Biochemist: The target is the prohead core protein: MNKFAKMALEGAISELTARAIDYGSAKTRMQMDDGYLTYADNEFETTQAKARYDEAKARVNVIIEEIANVH

The starting binder is a 119-residue nanobody: EVQLVESGGGLVQPGGSLRLSCAASGRTSSLDVMGWFRQAPGQEREFVALIELYVGLTDYSDSAKGRFTISRDNAKNTVYLQMNSLKPEDTGVYFCAALDMARGATQYWGQGTQVTVSS

Modelled complex:
Amino acid sequence: MNKFAKMALEGAISELTARAIDYGSAKTRMQMDDGYLTYADNEFETTQAKARYDEAKARVNVIIEEIANVH
Amino acid sequence: EVQLVESGGGLVQPGGSLRLSCAASGRTSSLDVMGWFRQAPGQEREFVALIELYVGLTDYSDSAKGRFTISRDNAKNTVYLQMNSLKPEDTGVYFCAALDMARGATQYWGQGTQVTVSS
């Protein structure tokens, strides 16, 4: 694995970690909703956080597949 | 595709400083890493510095550590190489490079900018 590809993977994993934390936090806020935010606002935030998490995960998978194809 | 244009090279005395810029244009939204390589006449192109474009991780060659700093502005289409305490052995053509893993791990290269460190 060359230095370029290694750095790309490290960055993608760091991004995925951040998005996973965001998604987990949004889900926690939905579970703890006691009139704090409207349910529609919490649902929108959770949906947006999940979309960003799914995108970051897909990016990691693309990089892993490209690394596996370079031999 | 992606075009990389370097600037900021020149002639400088030992101990001087230069700041290189690399502007990326085209399909830049999926670029993963950008950085700098250099090549002296009769030498292989060598790694100088890399920056990862999502979270800002950096890496430097041993010869660059402590003297050079790679950075990216908030627009995320330009990277810089601040070169301080320049030595004659830093002389060479400095190339900007970028990597797009989503497009088959494609590497893009600029035309290069000449850096000459001489008294």

What does the site look like?

Structural biologist: It is mostly helical. One target stretch runs from Asn2 to Ala18, with hydrophobic Phe4 and Met7 among small and charged residues. Another supplies Arg59, Val62, Ile63, Glu66 and Ile67. Numbering is sequential along each chain, not by an antibody scheme. The structures and binding changes are all computed from predicted interfaces, not measured.

Biochemist: Each mutant is compared with the baseline, the best design so far. What does Ala97Pro do in the binder's CDR3?

Structural biologist: The starting nanobody has no reliable placement on the target, so Ala97's contacts are unknown. The predicted effect is neutral, and alanine stays. The proline lies against target Phe4, but that contact brings no evident advantage.

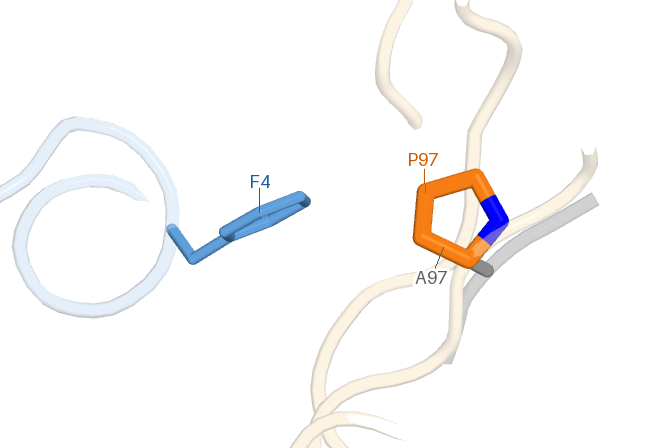
Binder swap Ala97Pro, with the old side chain in gray, the new one in orange and target Phe4 in blue. Each close-up shows one of several predicted models, with close polar atoms joined by dashes; the text follows the consensus of the predictions, so the two can differ.

Biochemist: And Ala105His, in the same loop?

Structural biologist: Ala105 has no assignable partners either. The swap is predicted to destabilize the complex and is dropped. The mutant's placement is also uncertain, so contacts cannot explain why.

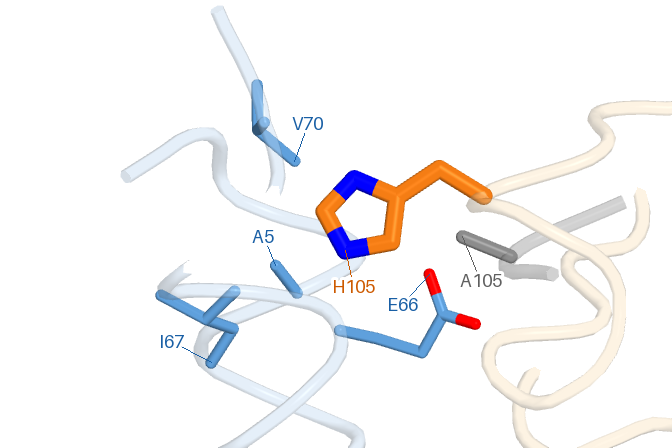
Binder swap Ala105His with target Ala5, Glu66, Ile67 and Val70.

Biochemist: What about Leu57Phe, in CDR2?

Structural biologist: What Leu57 touches is unknown in this baseline. The predicted effect is negative, so leucine remains. There is still no trustworthy arrangement to show what the ring does.

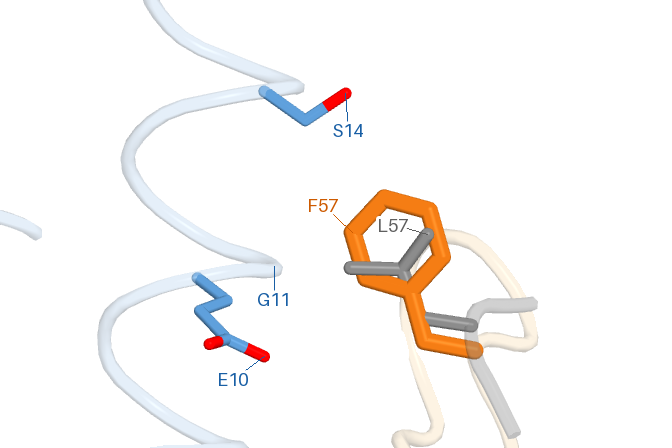
Binder swap Leu57Phe with target Glu10, Gly11 and Ser14.

Biochemist: How does the nearby Val55Tyr fare?

Structural biologist: Val55 likewise has no defined contacts. This swap is predicted to stabilize the complex, and the mutant becomes the baseline. The nanobody now takes a credible position, with Tyr55 against target Gly11, Ser14 and Glu15. Glycine and serine leave a shallow patch on the helix, which a broad ring probably covers better than valine can.

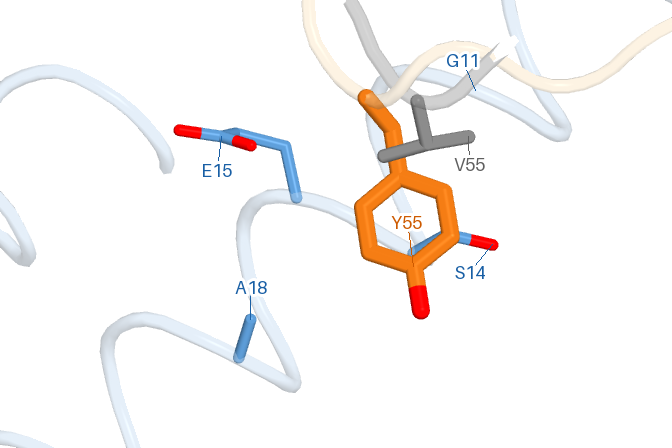
Binder swap Val55Tyr with target Gly11, Ser14, Glu15 and Ala18.

Biochemist: What happens with Leu50Trp, also in CDR2?

Structural biologist: Leu50 rests on target Lys3, Phe4 and Met7. The predicted effect is strongly negative, and leucine is kept. The model can no longer place the binder reliably, perhaps because the indole is too bulky to fit against those three side chains.

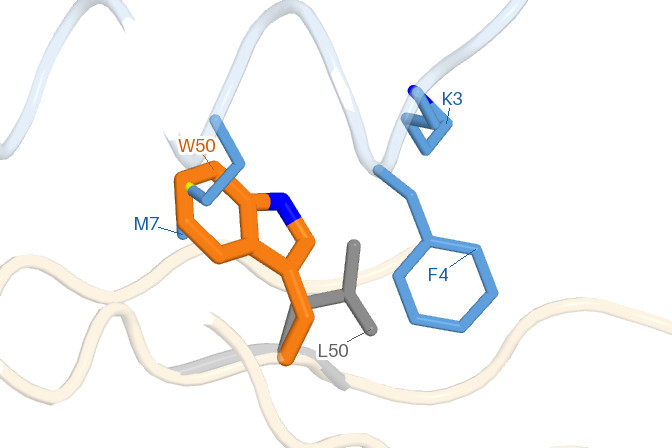
Binder swap Leu50Trp, laid onto the baseline's pose, with target Lys3, Phe4 and Met7.

Biochemist: And Ala102Pro, in CDR3?

Structural biologist: Ala102 only grazes target Val62. Predicted binding is essentially unchanged, so the baseline stands. Proline meets that valine more fully, but binder Asp32 loses its salt bridge to target Arg59. The gain and loss may cancel.

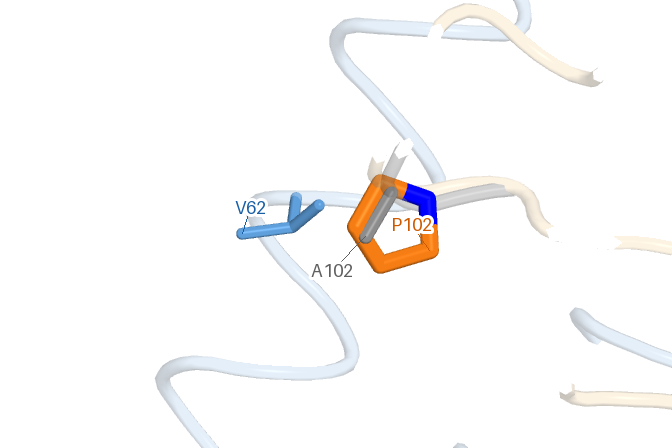
Binder swap Ala102Pro with target Val62.

Biochemist: What does Tyr55Asn do in CDR2?

Structural biologist: Tyr55 covers target Gly11, Ser14 and Glu15. Asparagine is predicted to destabilize the complex greatly, and tyrosine stays. The mutant has no dependable binding position, which suggests that a short polar amide cannot replace the ring's surface.

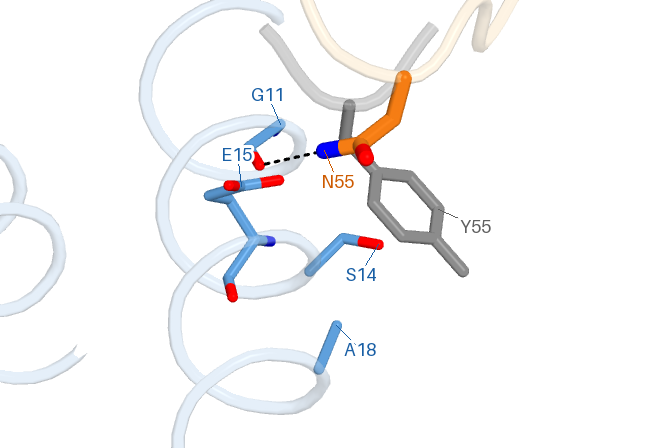
Binder swap Tyr55Asn with target Gly11, Ser14, Glu15 and Ala18.

Biochemist: How about Val33Met, in CDR1?

Structural biologist: Val33 nestles against target Phe4, Met7 and Ala8. The swap has a large negative predicted effect and is discarded. The docking becomes uncertain. Methionine is hydrophobic too, but probably too long for a space that suits compact valine.

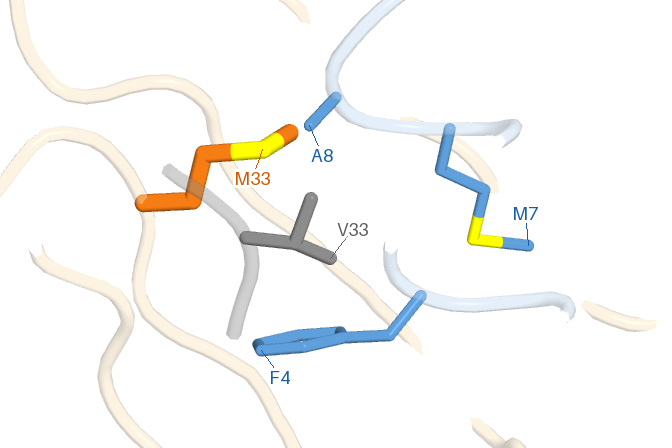
Binder swap Val33Met with target Phe4, Met7 and Ala8.

Biochemist: And Tyr54Gln, in CDR2?

Structural biologist: Tyr54 leans on target Arg59. The complex is predicted to be much less stable, so tyrosine is retained. No reliable arrangement emerges. An aromatic face can support arginine's long chain and flat charged end, and flexible glutamine may be a poor substitute.

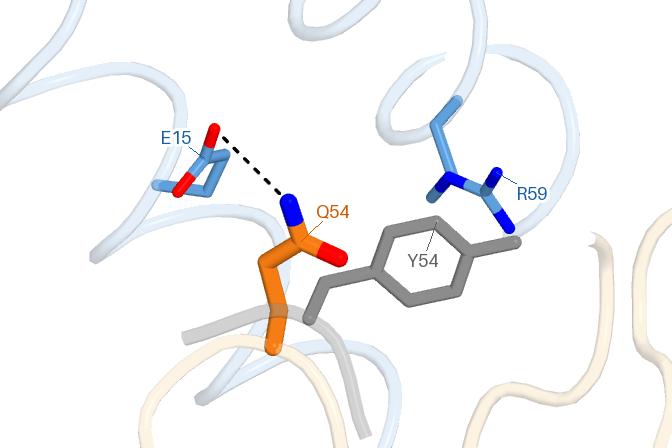
Binder swap Tyr54Gln with target Glu15 and Arg59.

Biochemist: What comes of Gly104Tyr, in CDR3?

Structural biologist: Gly104 just brushes target Glu66. The predicted effect is sharply negative, and glycine stays. The mutant cannot be placed with confidence. There may be no room for a ring, or the loop may need a backbone shape that glycine adopts easily.

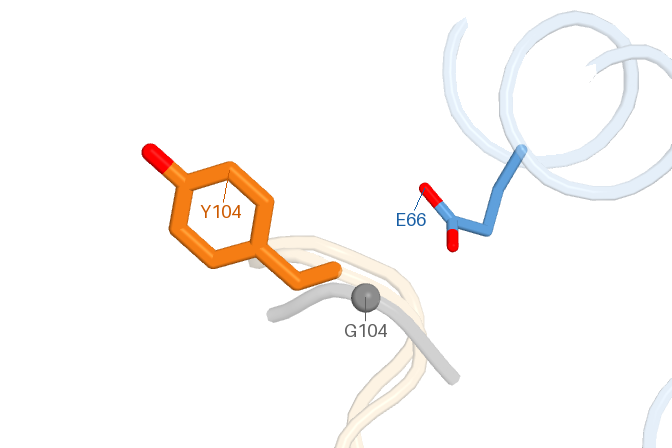
Binder swap Gly104Tyr with target Glu66.

Biochemist: What about Leu57Ile, in CDR2?

Structural biologist: In this baseline, Leu57 touches target Glu10 and Gly11. The prediction is about level, so the swap is not carried forward. Isoleucine contacts target Met7 and Glu10, apparently trading one small packing contact for another.

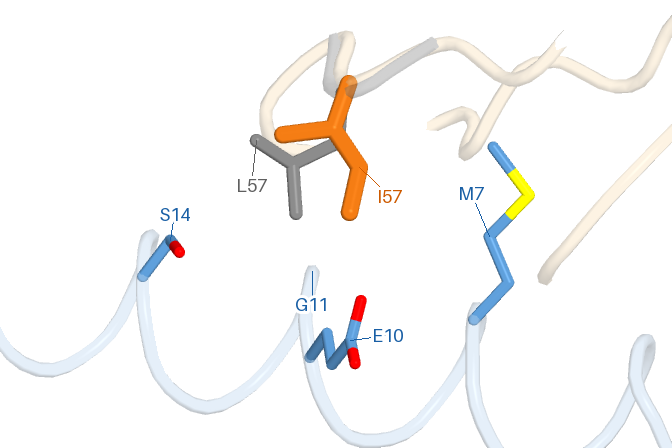
Binder swap Leu57Ile with target Met7, Glu10, Gly11 and Ser14.

Biochemist: And Leu57Arg?

Structural biologist: It replaces the same leucine on target Glu10 and Gly11. Arginine is predicted to destabilize the complex severely and is rejected. Despite the nearby glutamate, there is no credible pose to support a salt bridge. Together with phenylalanine and isoleucine, this suggests a preference for a medium-sized aliphatic side chain.

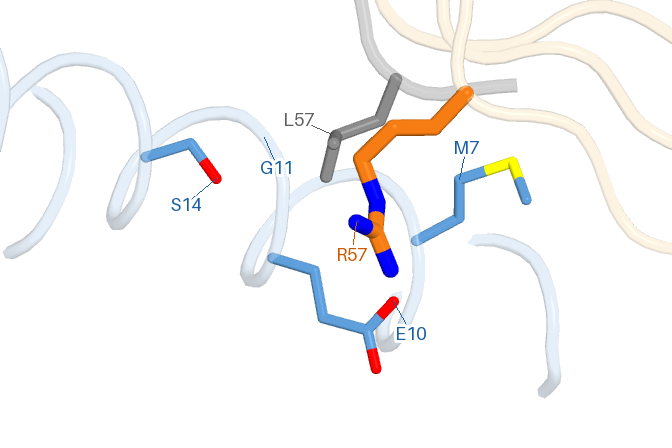
Binder swap Leu57Arg with target Met7, Glu10, Gly11 and Ser14.

Biochemist: How does Met101Val do in CDR3?

Structural biologist: Met101 spans both target stretches, touching Ala5, Ile63 and Glu66. Here the predicted effect is negative, and methionine remains. The binder's position becomes doubtful, possibly because valine is too short to bridge the helices.

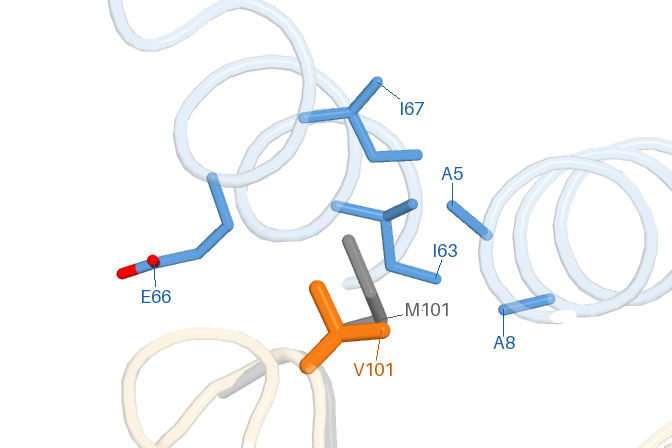
Binder swap Met101Val with target Ala5, Ala8, Ile63, Glu66 and Ile67.

Biochemist: What does Ala105Gly do in that loop?

Structural biologist: Ala105 now sits against target Glu66. The predicted effect is positive, and Gly105 joins Tyr55 in the baseline. Glycine makes only glancing contact with the glutamate, so added packing is not the explanation. Less bulk or a freer backbone may help the loop settle, which would also fit histidine's poor showing here.

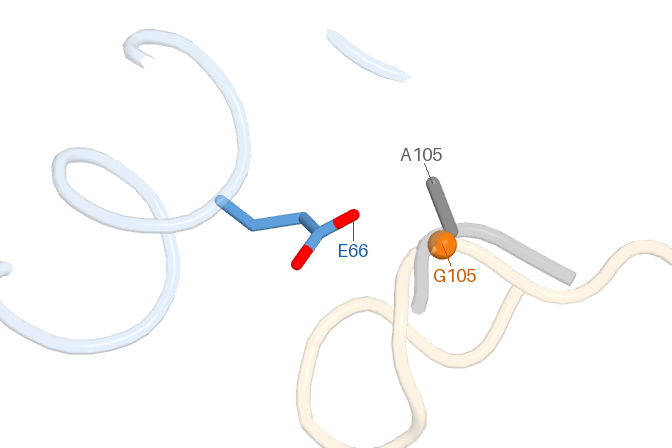
Binder swap Ala105Gly with target Glu66.

Biochemist: And Leu99Ser, also in CDR3?

Structural biologist: Leu99 presses against target Phe4. Serine is predicted to stabilize the complex substantially and enters the baseline. It still touches that phenylalanine, and binder framework residue Trp109 now reaches the ring too. The smaller side chain probably lets the ring seat more fully against the nanobody.

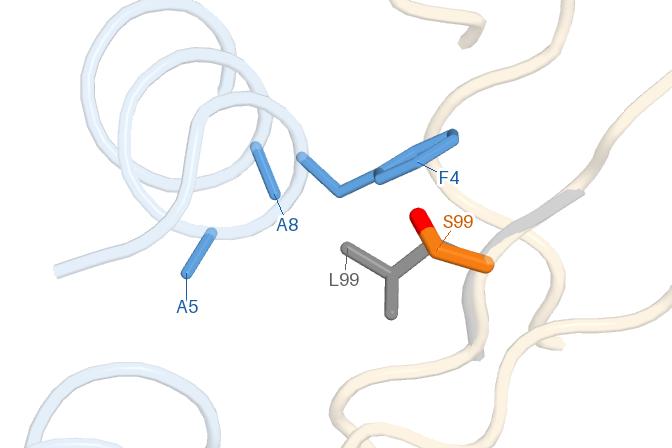
Binder swap Leu99Ser with target Phe4, Ala5 and Ala8.

Biochemist: What happens with Val33Trp, in CDR1?

Structural biologist: Val33 still contacts target Phe4, Met7 and Ala8. The predicted effect is heavily negative, so valine stays. As with methionine, the binder loses its defined position, pointing again to a tight space.

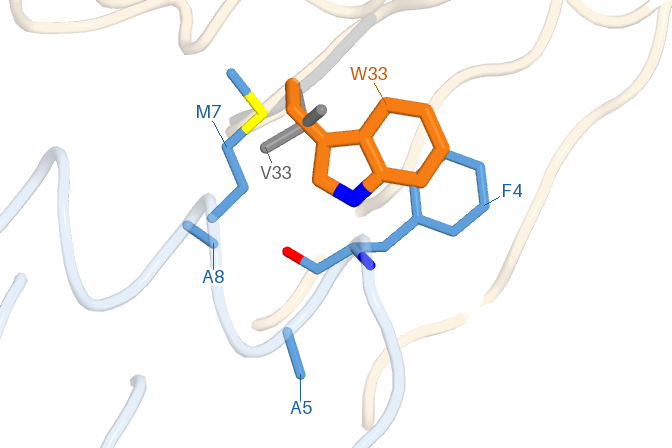
Binder swap Val33Trp, laid onto the baseline's pose, with target Phe4, Ala5, Met7 and Ala8.

Biochemist: And Tyr55Thr, in CDR2?

Structural biologist: Tyr55 still lies across target Gly11, Ser14 and Glu15. The swap is predicted to destabilize the complex and is not kept. Threonine reaches only target Gly11, and binder Leu57 loses its own contact with that glycine. Like valine and asparagine, threonine seems too small to cover the patch.

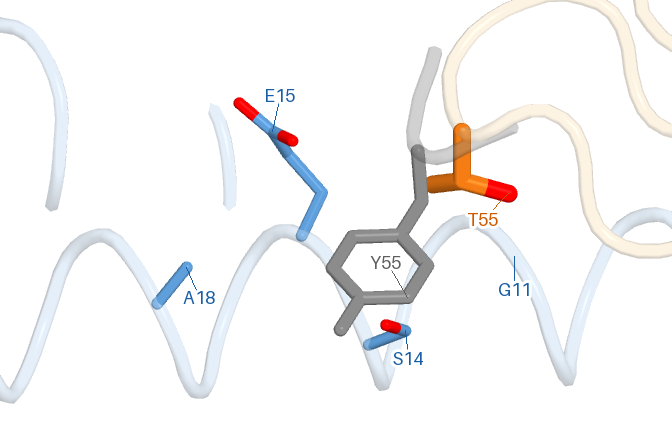
Binder swap Tyr55Thr with target Gly11, Ser14, Glu15 and Ala18.

Biochemist: Which design comes out best overall?

Structural biologist: The one carrying Val55Tyr, Leu99Ser and Ala105Gly. Its predicted binding is far better than the starting nanobody's, although confidence in the modelled interface is only moderate. Its sequence is: EVQLVESGGGLVQPGGSLRLSCAASGRTSSLDVMGWFRQAPGQEREFVALIELYYGLTDYSDSAKGRFTISRDNAKNTVYLQMNSLKPEDTGVYFCAASDMARGGTQYWGQGTQVTVSS

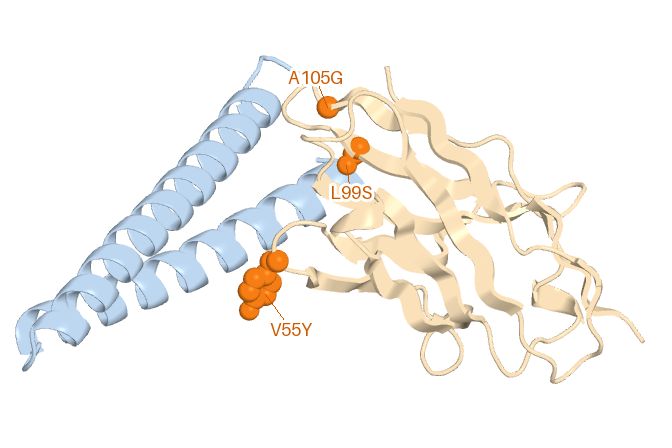
The whole final complex, with the target in pale blue, the binder in pale orange and the side chains that differ from the start as orange spheres.

Biochemist: So what does this target want from a binder?

Structural biologist: The predictions favor a close but uncrowded fit around target Phe4, supplied by binder Val33, Phe37, Leu50, Ala97, Ser99, Gln107 and Trp109. Size appears to matter there: compact valine at 33, leucine at 50 and small serine at 99 all beat the larger alternatives tried.

Along the same helix, they favor a broad aromatic ring at binder position 55 and leucine or isoleucine at 57. Toward the other helix, they favor binder Tyr54 on target Arg59, a long hydrophobic side chain at binder 101, and glycines at binder 104 and 105 near target Glu66. Binder Asp59 also forms a modelled salt bridge with target Lys3, though no swap tests its value.

The predictions argue against extra bulk at binder positions 33, 50, 104 and 105, arginine or phenylalanine at 57, a shorter side chain at 101, and giving up either ring at 54 or 55.